An arginine flanked by hydrophobic side chains is the most distinctive residue of this site on a YqcC-like domain-containing protein from Gammaproteobacteria. The binder is an antibody Fv, and residues are numbered sequentially along each chain, not by an antibody scheme. All structures and binding effects described here are inferred by computation, and none has been measured.

Target sequence: MASHHQIESLLIDLEASLRNSGLWAAESPGAEALASTEPFAVDTMPLQGWLQFIFIPRMRVLLEAGAPMPANCAVLPVAQEAFDSVNRDLFAVIASLDKLISEA

Starting heavy and light chains: VH: QVQLVQSGAEVKKPGASVKVSCKAFGYTFTHFYMHWVRQAPGQGLEWVGWINPYNGDTNYAQKFQGRVTMTRDTSISTAYMELSRLRSDDTAVYYCARFPSAPFPTEGRAYWGQGTMVTVSS VL: DIQMTQSPSSVSASVGDRVTIACRASQSILESLNWYQQRPGKAPQLLIYAASRLQSGVPSRFSGSGSGTDFTLTINSLQPEDFATYYCQQILGQRVTFGGGTKLEIK

A model of the two together, with the target as the first chain:
């Protein structure tokens, strides 16, 4: 309960951080891109697209349903390779999310 | 192309320990959890646990708590599972595996090692 | 832990038959369910992920349906290579659970 509330708050912070970093897209990449079968949809969108259009919406569905948090959420190492090191706020939010999700 | 290659078959006596290795090829080892699953002869699949290779965190099935230890060596992209105080009912094929990432249904990939037969007999 | 109850435990069928295998979760797992095929002496192979999505290279005679707690795998027009053991797997949350398996045998 408390960890779910914290995760919900961090998803809001993640959206804000993506917007502030200029990484939030105005338009969906389309149904074909969203149907990617590759990890992090790496073949059809950049990591910020996966965060915006797959990760955040899916996590909100899990939270709304009261579902247990997933074990396979290790986003930080992928983000460290994909994003410039100047995105300190973005990395901090992602690190907090990874930690809380793995402990829930 | 992704491949998981496991160490060879083991024969052990009751009370001993076994350590099985799983070397990953063709992907960034630290980006995905590694799972261990066993299958006794003629029986179903039984999940043993996972390790996060990035930070070393683990989660074990309740049945194996206190007897199993999962580790990794990121410099050689290798995961390990050690099972102690072996019993005859630990005789099984032990698999390492990478599963599709849930809850993110856009990742439809699964990879299994070839399996390691562990035989525990007196 | 989330328990997965798979039924039937075995089924005898003929080439050309339709077979349906059921899997029930002890609580909602949304669509976080996979189906595997295992031939004797081999590692399992993924057939279906996310309850209904067909893995690349899997014949279209395989289909999956369901969400929440009740899931089915359907095999239309059985072929000789389909005689194997089938497992469901839930991967929602921190721990993984397999169904008990369904052995599909030639009649």
């Amino acid at each position: 309960m408390a960890s779910h509330h914290q995760i919900e708050s961090l998803l809001i912070d993640l959206e804000a951080s993506l917007r502030n970093s200029g990484l939030w897209a105005a338009e969906s990449p389309g149904a074909e891109a969203l149907a990617s079968t590759e990890p992090f949809a790496v073949d059809t969108m950049p990591l910020q697209g996966w965060l915006q259009f797959i990760f955040i919406p899916r996590m909100r569905v899990l939270l709304e349903a009261g579902a247990p948090m997933p074990a396979n959420c290790a986003v930080l190492p992928v983000a460290q390779e994909a994003f410039d090191s100047v995105n300190r706020d973005l990395f901090a939010v992602i690190a907090s999310l990874d930690k809380l999700i793995s402990e829930a | 192309q992704v491949q998981l290659v496991q160490s060879g078959a083991e024969v052990k006596k009751p009370g001993a320990s076994v350590k099985v290795s799983c070397k990953a090829f063709g992907y960034t080892f630290t980006h995905f959890y590694m799972h261990w699953v066993r299958q006794a002869p003629g029986q179903g699949l039984e999940w043993v646990g996972w390790i996060n290779p990035y930070n070393g965190d683990t989660n074990y099935a309740q049945k194996f708590q206190g007897r199993v230890t999962m580790t990794r060596d990121t410099s050689i992209s290798t995961a390990y599972m050690e099972l102690s105080r072996l019993r005859s009912d630990d005789t099984a094929v032990y698999y390492c595996a990478r599963f599709p990432s849930a809850p993110f249904p856009t990742e439809g990939r699964a990879y299994w090692g070839q399996g390691t037969m562990v035989t525990v007999s007196s | 832990d989330i328990q997965m109850t798979q039924s039937p435990s075995s089924v005898s069928a003929s080439v050309g038959d339709r077979v349906t295998i059921a899997c029930r979760a002890s609580q909602s797992i949304l669509e976080s369910l996979n189906w595997y095929q295992q031939r004797p002496g081999k590692a399992p192979q993924l057939l279906i992920y996310a309850a209904s999505r067909l893995q690349s290279g899997v014949p279209s005679r395989f289909s999956g349906s369901g969400s929440g707690t009740d899931f089915t795998l359907t095999i239309n027009s059985l072929q000789p290579e389909d005689f194997a053991t089938y497992y469901c797997q839930q991967i929602l949350g921190q721990r993984v659970t397999f169904g008990g398996g369904t052995k599909l045998e030639i009649k």

That arginine, target R58, lies on a helix beside F55 and M59 and initially forms a salt bridge with light E31. The site also takes in a target loop around T37 and P39, another around P70 and A71, and a helical patch at P77 and V78. Each mutant is made from and compared with the parent sequence, meaning the best design so far.

## Heavy F104Y and P105L

Combining heavy F104Y and P105L in CDR-H3 leaves predicted binding about the same. Heavy F104 rests against target W50, F55, R58 and M59, whereas the more polar tyrosine lies against R58 and L62. The new leucine takes over target W50 and F55, so hydrophobic contact seems merely redistributed. Neither mutation is kept.

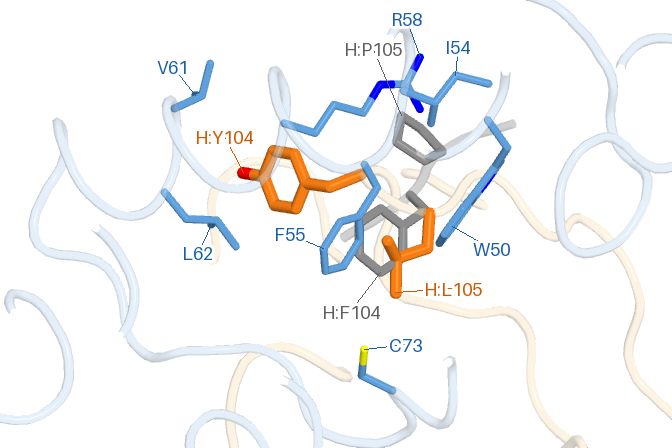
Heavy F104Y and P105L, with old side chains in gray, new ones in orange, and target residues including W50, F55, R58 and L62 in blue. Only one of the repeated predictions is pictured each time, with dashes for its possible hydrogen bonds; only those that persist from model to model count as bonds in the text.

## Heavy A102I

Heavy A102I, also in CDR-H3, is neutral in silico. The alanine has no persistent contact, while isoleucine reaches target P70. Heavy T106 meanwhile loses its packing against target I54, which may cancel the benefit. Alanine stays.

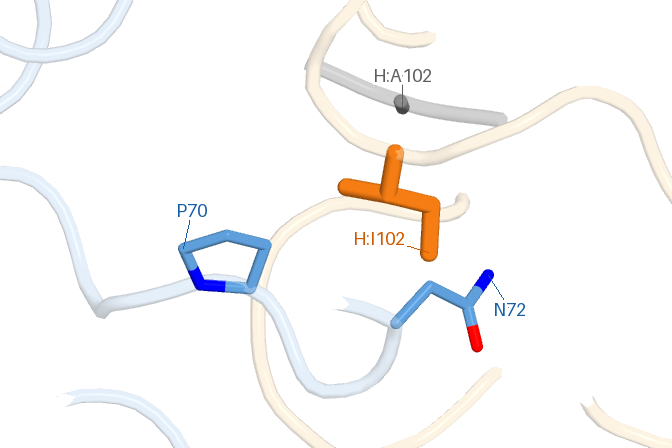
Heavy A102I beside target P70 and N72.

## Heavy F32H and Y33V

The CDR-H1 pair heavy F32H and Y33V produces a large predicted loss. In the parent sequence, heavy F32 covers target P39 and F40, while heavy Y33 lies against target A71 and N72 and hydrogen-bonds to the A71 backbone. The mutant cannot be placed reliably on the target. A more polar ring and a much shorter side chain could each weaken packing, but their effects cannot be separated.

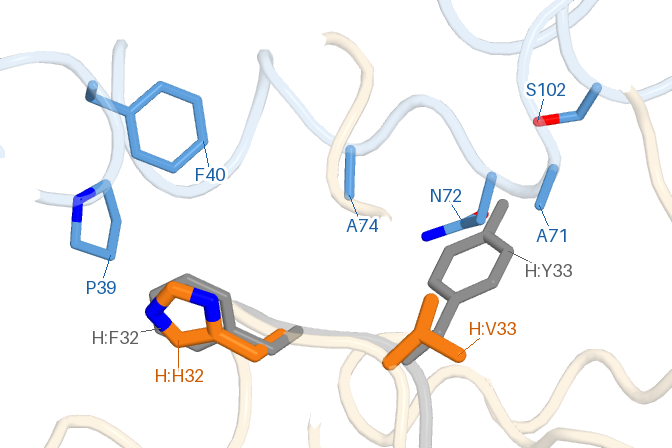
Heavy F32H and Y33V with target P39, F40, A71 and N72.

## Heavy Y33W and light S32W

With heavy Y33W and light S32W, the mutant underperforms in silico. Heavy Y33 normally fits against target A71 and N72, and light S32, in CDR-L1, only grazes target R58. No dependable binding geometry emerges for the mutant, so crowding by either bulky tryptophan is just one possible explanation. The parent sequence stands.

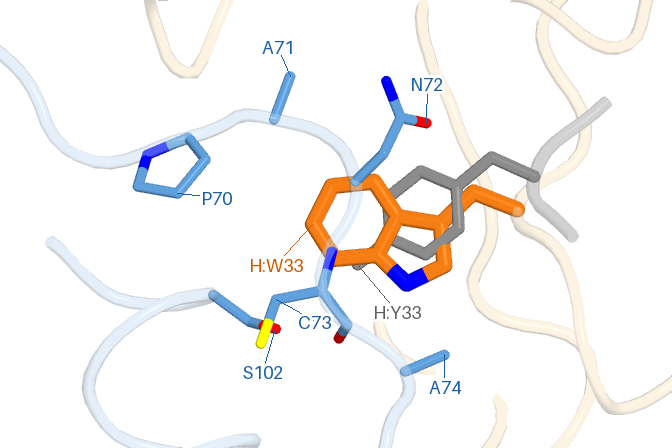
Heavy Y33W at the target loop from P70 to A74.

## Heavy Y54T and light L30T

Heavy Y54T together with light L30T is predicted to diminish binding sharply. The CDR-H2 tyrosine sits against target P77, and the CDR-L1 leucine lightly brushes target R58, L62, A65 and A67. Aromatic rings pack well against proline, and threonine offers less nonpolar surface at both positions. The modelled complex is too uncertain, however, to show which mutation matters.

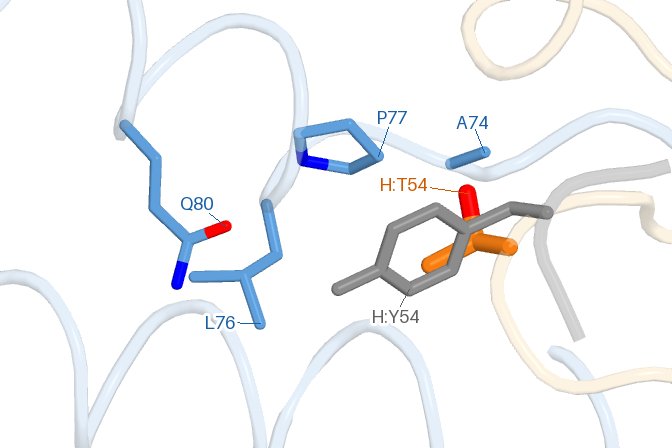
Heavy Y54T near target A74, L76, P77 and Q80.

## Heavy Y54F and R98E

Heavy Y54F with heavy R98E makes no appreciable difference to computed binding. Phenylalanine keeps target P77 and adds L76, suggesting that the tyrosine hydroxyl is dispensable. At the base of CDR-H3, glutamate gives up the arginine's faint contact with target P39. Heavy P105 gains packing against target R58, but heavy T106 leaves target I54 and heavy R109 loses its salt bridge to target E38. These shifts may balance, and the pair is not retained.

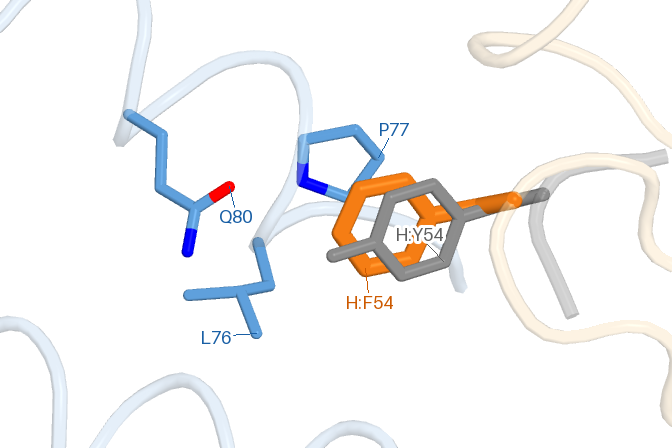
Heavy Y54F with target L76, P77 and Q80.

## Light E31W

Light E31W, in CDR-L1, is computed to be strongly unfavorable. Glutamate pairs its negative charge with target R58, which a neutral tryptophan cannot do, and the mutant has no well-defined bound position. Because this mutation is made alone, the loss belongs to this site, probably through the missing salt bridge, the added bulk or both.

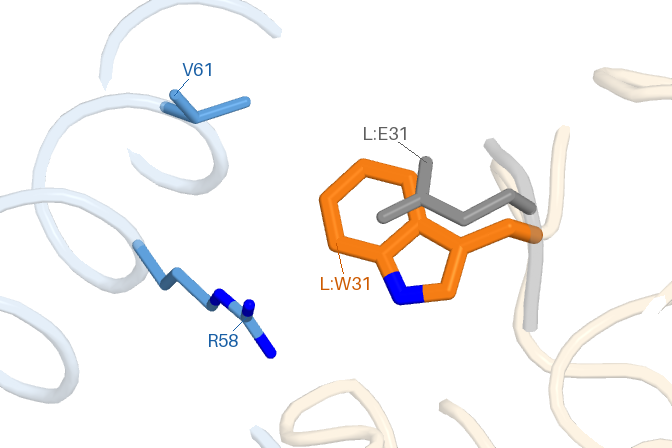
Light E31W beside target R58 and V61.

## Heavy Y33T and A102H

A large predicted loss follows from heavy Y33T and A102H. Threonine removes the ring that lies against target A71 and N72, while histidine enlarges a residue with no stable contact. The new contacts cannot be modelled with confidence. Valine, tryptophan and threonine at heavy position 33 all appear in poorer mutants, which suggests a preference for tyrosine, although each comes with a second mutation.

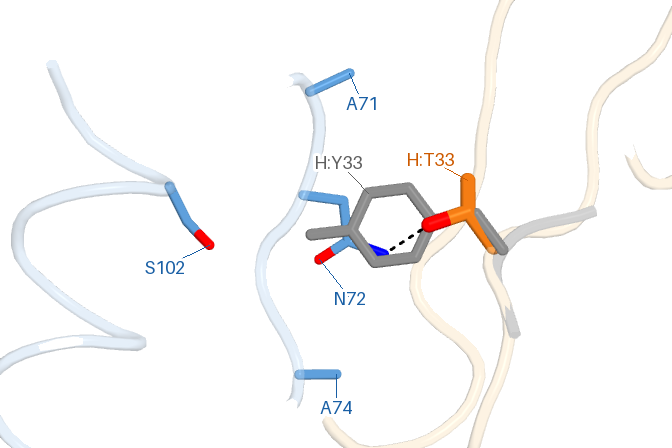
Heavy Y33T with target A71, N72, A74 and S102.

## Heavy H31Y and P103L

Heavy H31Y and P103L together are predicted to boost binding. In CDR-H1, tyrosine preserves the histidine's packing against target P77 and V78 and its hydrogen bond to E81. In CDR-H3, leucine keeps target P70 and adds F55, while the backbone hydrogen bond to target R58 passes from heavy position 103 to heavy A102. The backbone of heavy P100 also bonds to target N72.

Heavy Y33 gains target C73 but loses its bond to A71, and heavy F104 withdraws from target F55 and R58. Replacing a rigid proline may let the loop settle more favorably, though neither mutation is tested alone. Both enter the parent sequence.

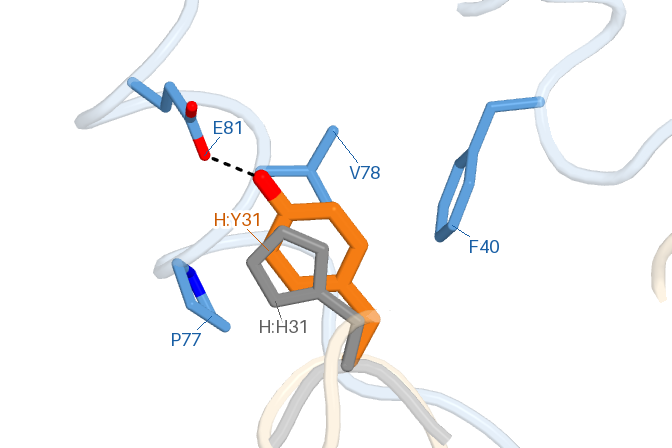
Heavy H31Y among target F40, P77, V78 and E81.

## Heavy D57G

Predicted binding is essentially unchanged by heavy D57G in CDR-H2. The aspartate only skims target S102, and glycine makes no lasting contact, as befits a peripheral position. The mutation is not carried forward.

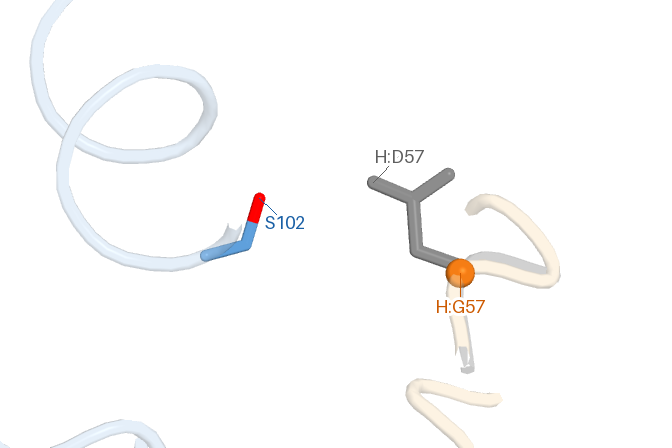
Heavy D57G near target S102.

## Heavy Y31S and light I91L

The mutant bearing heavy Y31S and light I91L underperforms severely in silico. Serine makes a backbone hydrogen bond with target A74 but lacks the tyrosine's packing against P77 and V78 and its bond to E81. Light position 91, in CDR-L3, remains marginal near target P70. Heavy L103 gains a backbone bond to target R58 and heavy F104 regains target F55, evidently without compensating. The missing ring is the likelier cause, but the light mutation may contribute.

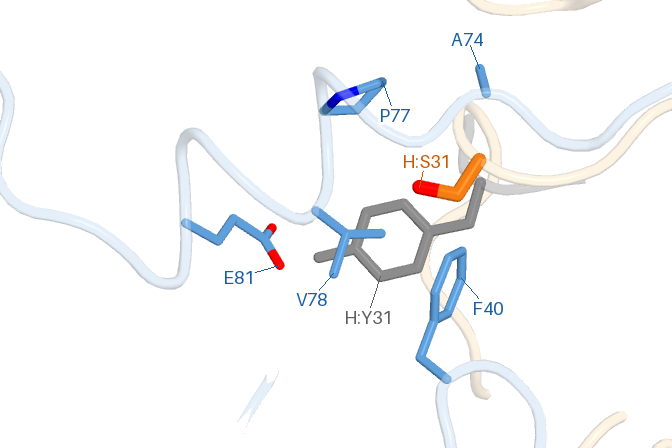
Heavy Y31S with target F40, A74, P77, V78 and E81.

## Heavy T30I

Heavy T30I in CDR-H1 yields a predicted gain. Threonine scarcely reaches target A74 and P77, whereas isoleucine packs against P77. A larger, wholly nonpolar side chain plausibly suits the proline ring, enough to outweigh the lost contact between heavy Y33 and target C73. This mutant becomes the parent sequence.

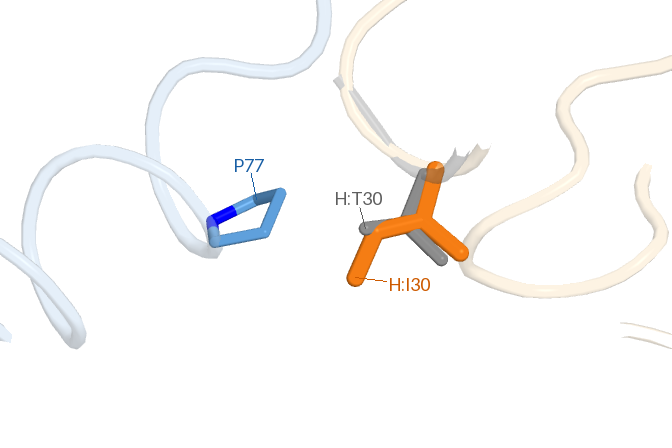
Heavy T30I beside target P77.

## Heavy F104G and light S32A

The combination of heavy F104G and light S32A is computed to be favorable. Heavy F104, by now resting against target F40 and W50, gives way to a glycine that just brushes I54. Light position 32 loses its slight contact with target R58, and light L30 no longer packs against target A65.

In return, heavy G108 forms a backbone-to-backbone hydrogen bond with target T37, heavy R109 also bonds to T37, and heavy Y33 recovers target C73. Glycine's flexibility may let CDR-H3 follow this target loop more closely, although the light mutation could share the credit. Both join the parent sequence.

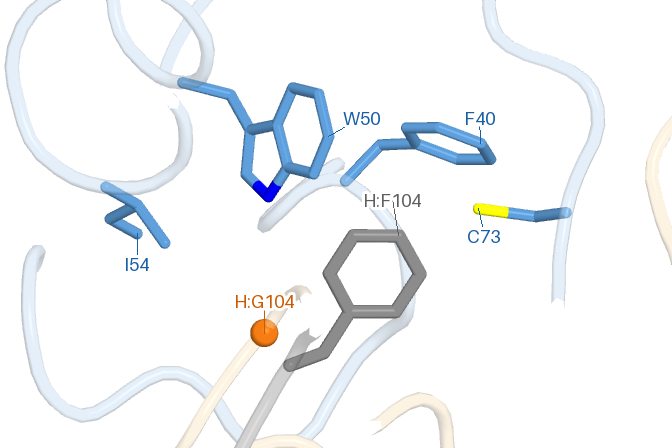
Heavy F104G with target F40, W50, I54 and C73.

## Heavy Y31S and light I91L in a new background

Applied to the updated parent sequence, heavy Y31S and light I91L are predicted to diminish binding greatly. Here the tyrosine already has the backbone bond to target A74 and none to E81, so serine keeps the former and simply forfeits packing against P77 and V78. Light L91 only grazes target P70 and N72, while light Y49 loses contact with target T37. This strengthens the case for ring packing at heavy position 31, still without isolating it.

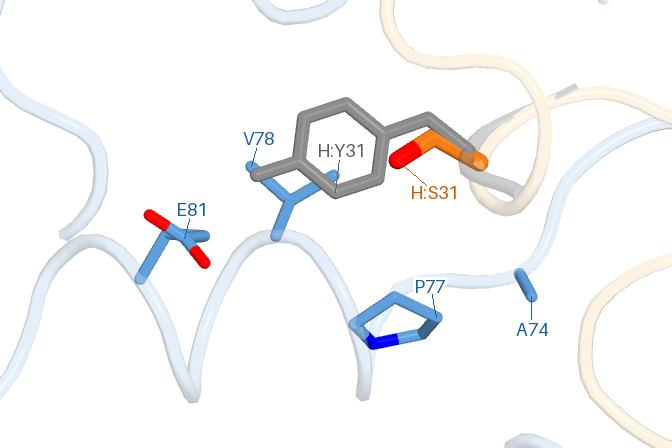
Heavy Y31S near target A74, P77, V78 and E81.

## Heavy A102S and T106S

Heavy A102S and T106S, both in CDR-H3, bring a large predicted loss. Heavy position 102 keeps its backbone bond to target R58 but stops packing against P70. Heavy position 106 stays on target A35 but loses its hydrogen bond to the S36 backbone. Although heavy L103 gains target W50, heavy P105 leaves target R58, and heavy G108 and R109 lose their bonds to target T37. These small substitutions appear jointly to unseat the loop, and neither is kept.

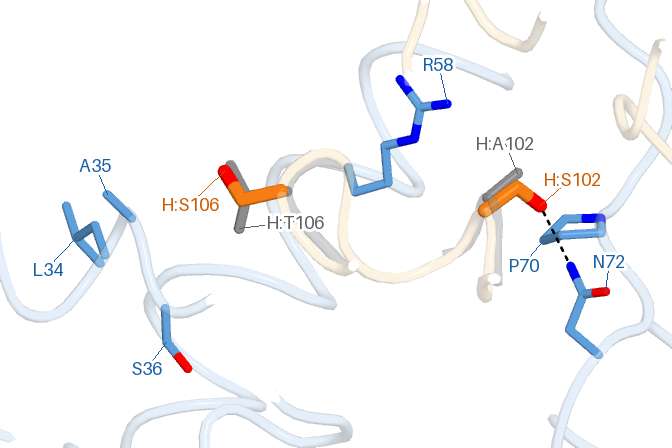
Heavy A102S and T106S with target A35, S36, R58 and P70.

## The resulting design

The best design carries heavy T30I, H31Y, P103L and F104G with light S32A. It far outperforms the starting antibody in silico, and its interface is predicted with confidence.

Final sequences: VH: QVQLVQSGAEVKKPGASVKVSCKAFGYTFIYFYMHWVRQAPGQGLEWVGWINPYNGDTNYAQKFQGRVTMTRDTSISTAYMELSRLRSDDTAVYYCARFPSALGPTEGRAYWGQGTMVTVSS VL: DIQMTQSPSSVSASVGDRVTIACRASQSILEALNWYQQRPGKAPQLLIYAASRLQSGVPSRFSGSGSGTDFTLTINSLQPEDFATYYCQQILGQRVTFGGGTKLEIK

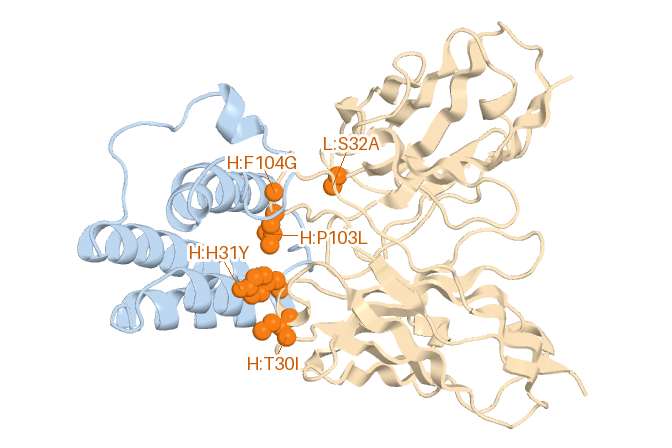
The whole final complex, with the target in pale blue, the binder in pale orange and side chains that differ from the start as orange spheres.

The predictions favor nonpolar and aromatic cover for the target patch around P77: isoleucine at heavy 30, tyrosine at heavy 31, and tyrosine or phenylalanine at heavy 54. They also favor keeping heavy F32 against target P39 and F40, and heavy Y33 along target A71 to C73. Target R58 is best met by the acidic light E31 and the backbone of heavy A102. Heavy W50, light L92 and light Q94 contact the target loop from P68 to A71, though no mutant tests them.

In CDR-H3, the favored arrangement places a hydrophobic heavy L103 against target F55, M59 and P70, followed by glycine. Heavy T106, G108 and R109 then supply hydrogen bonds and a salt bridge along target S36 to E38. The predictions argue against tryptophan in place of light E31 and, on the evidence of paired mutations, against small side chains at heavy 31, 33 or 54, added bulk at heavy 33 and light 32, and serines at heavy 102 and 106.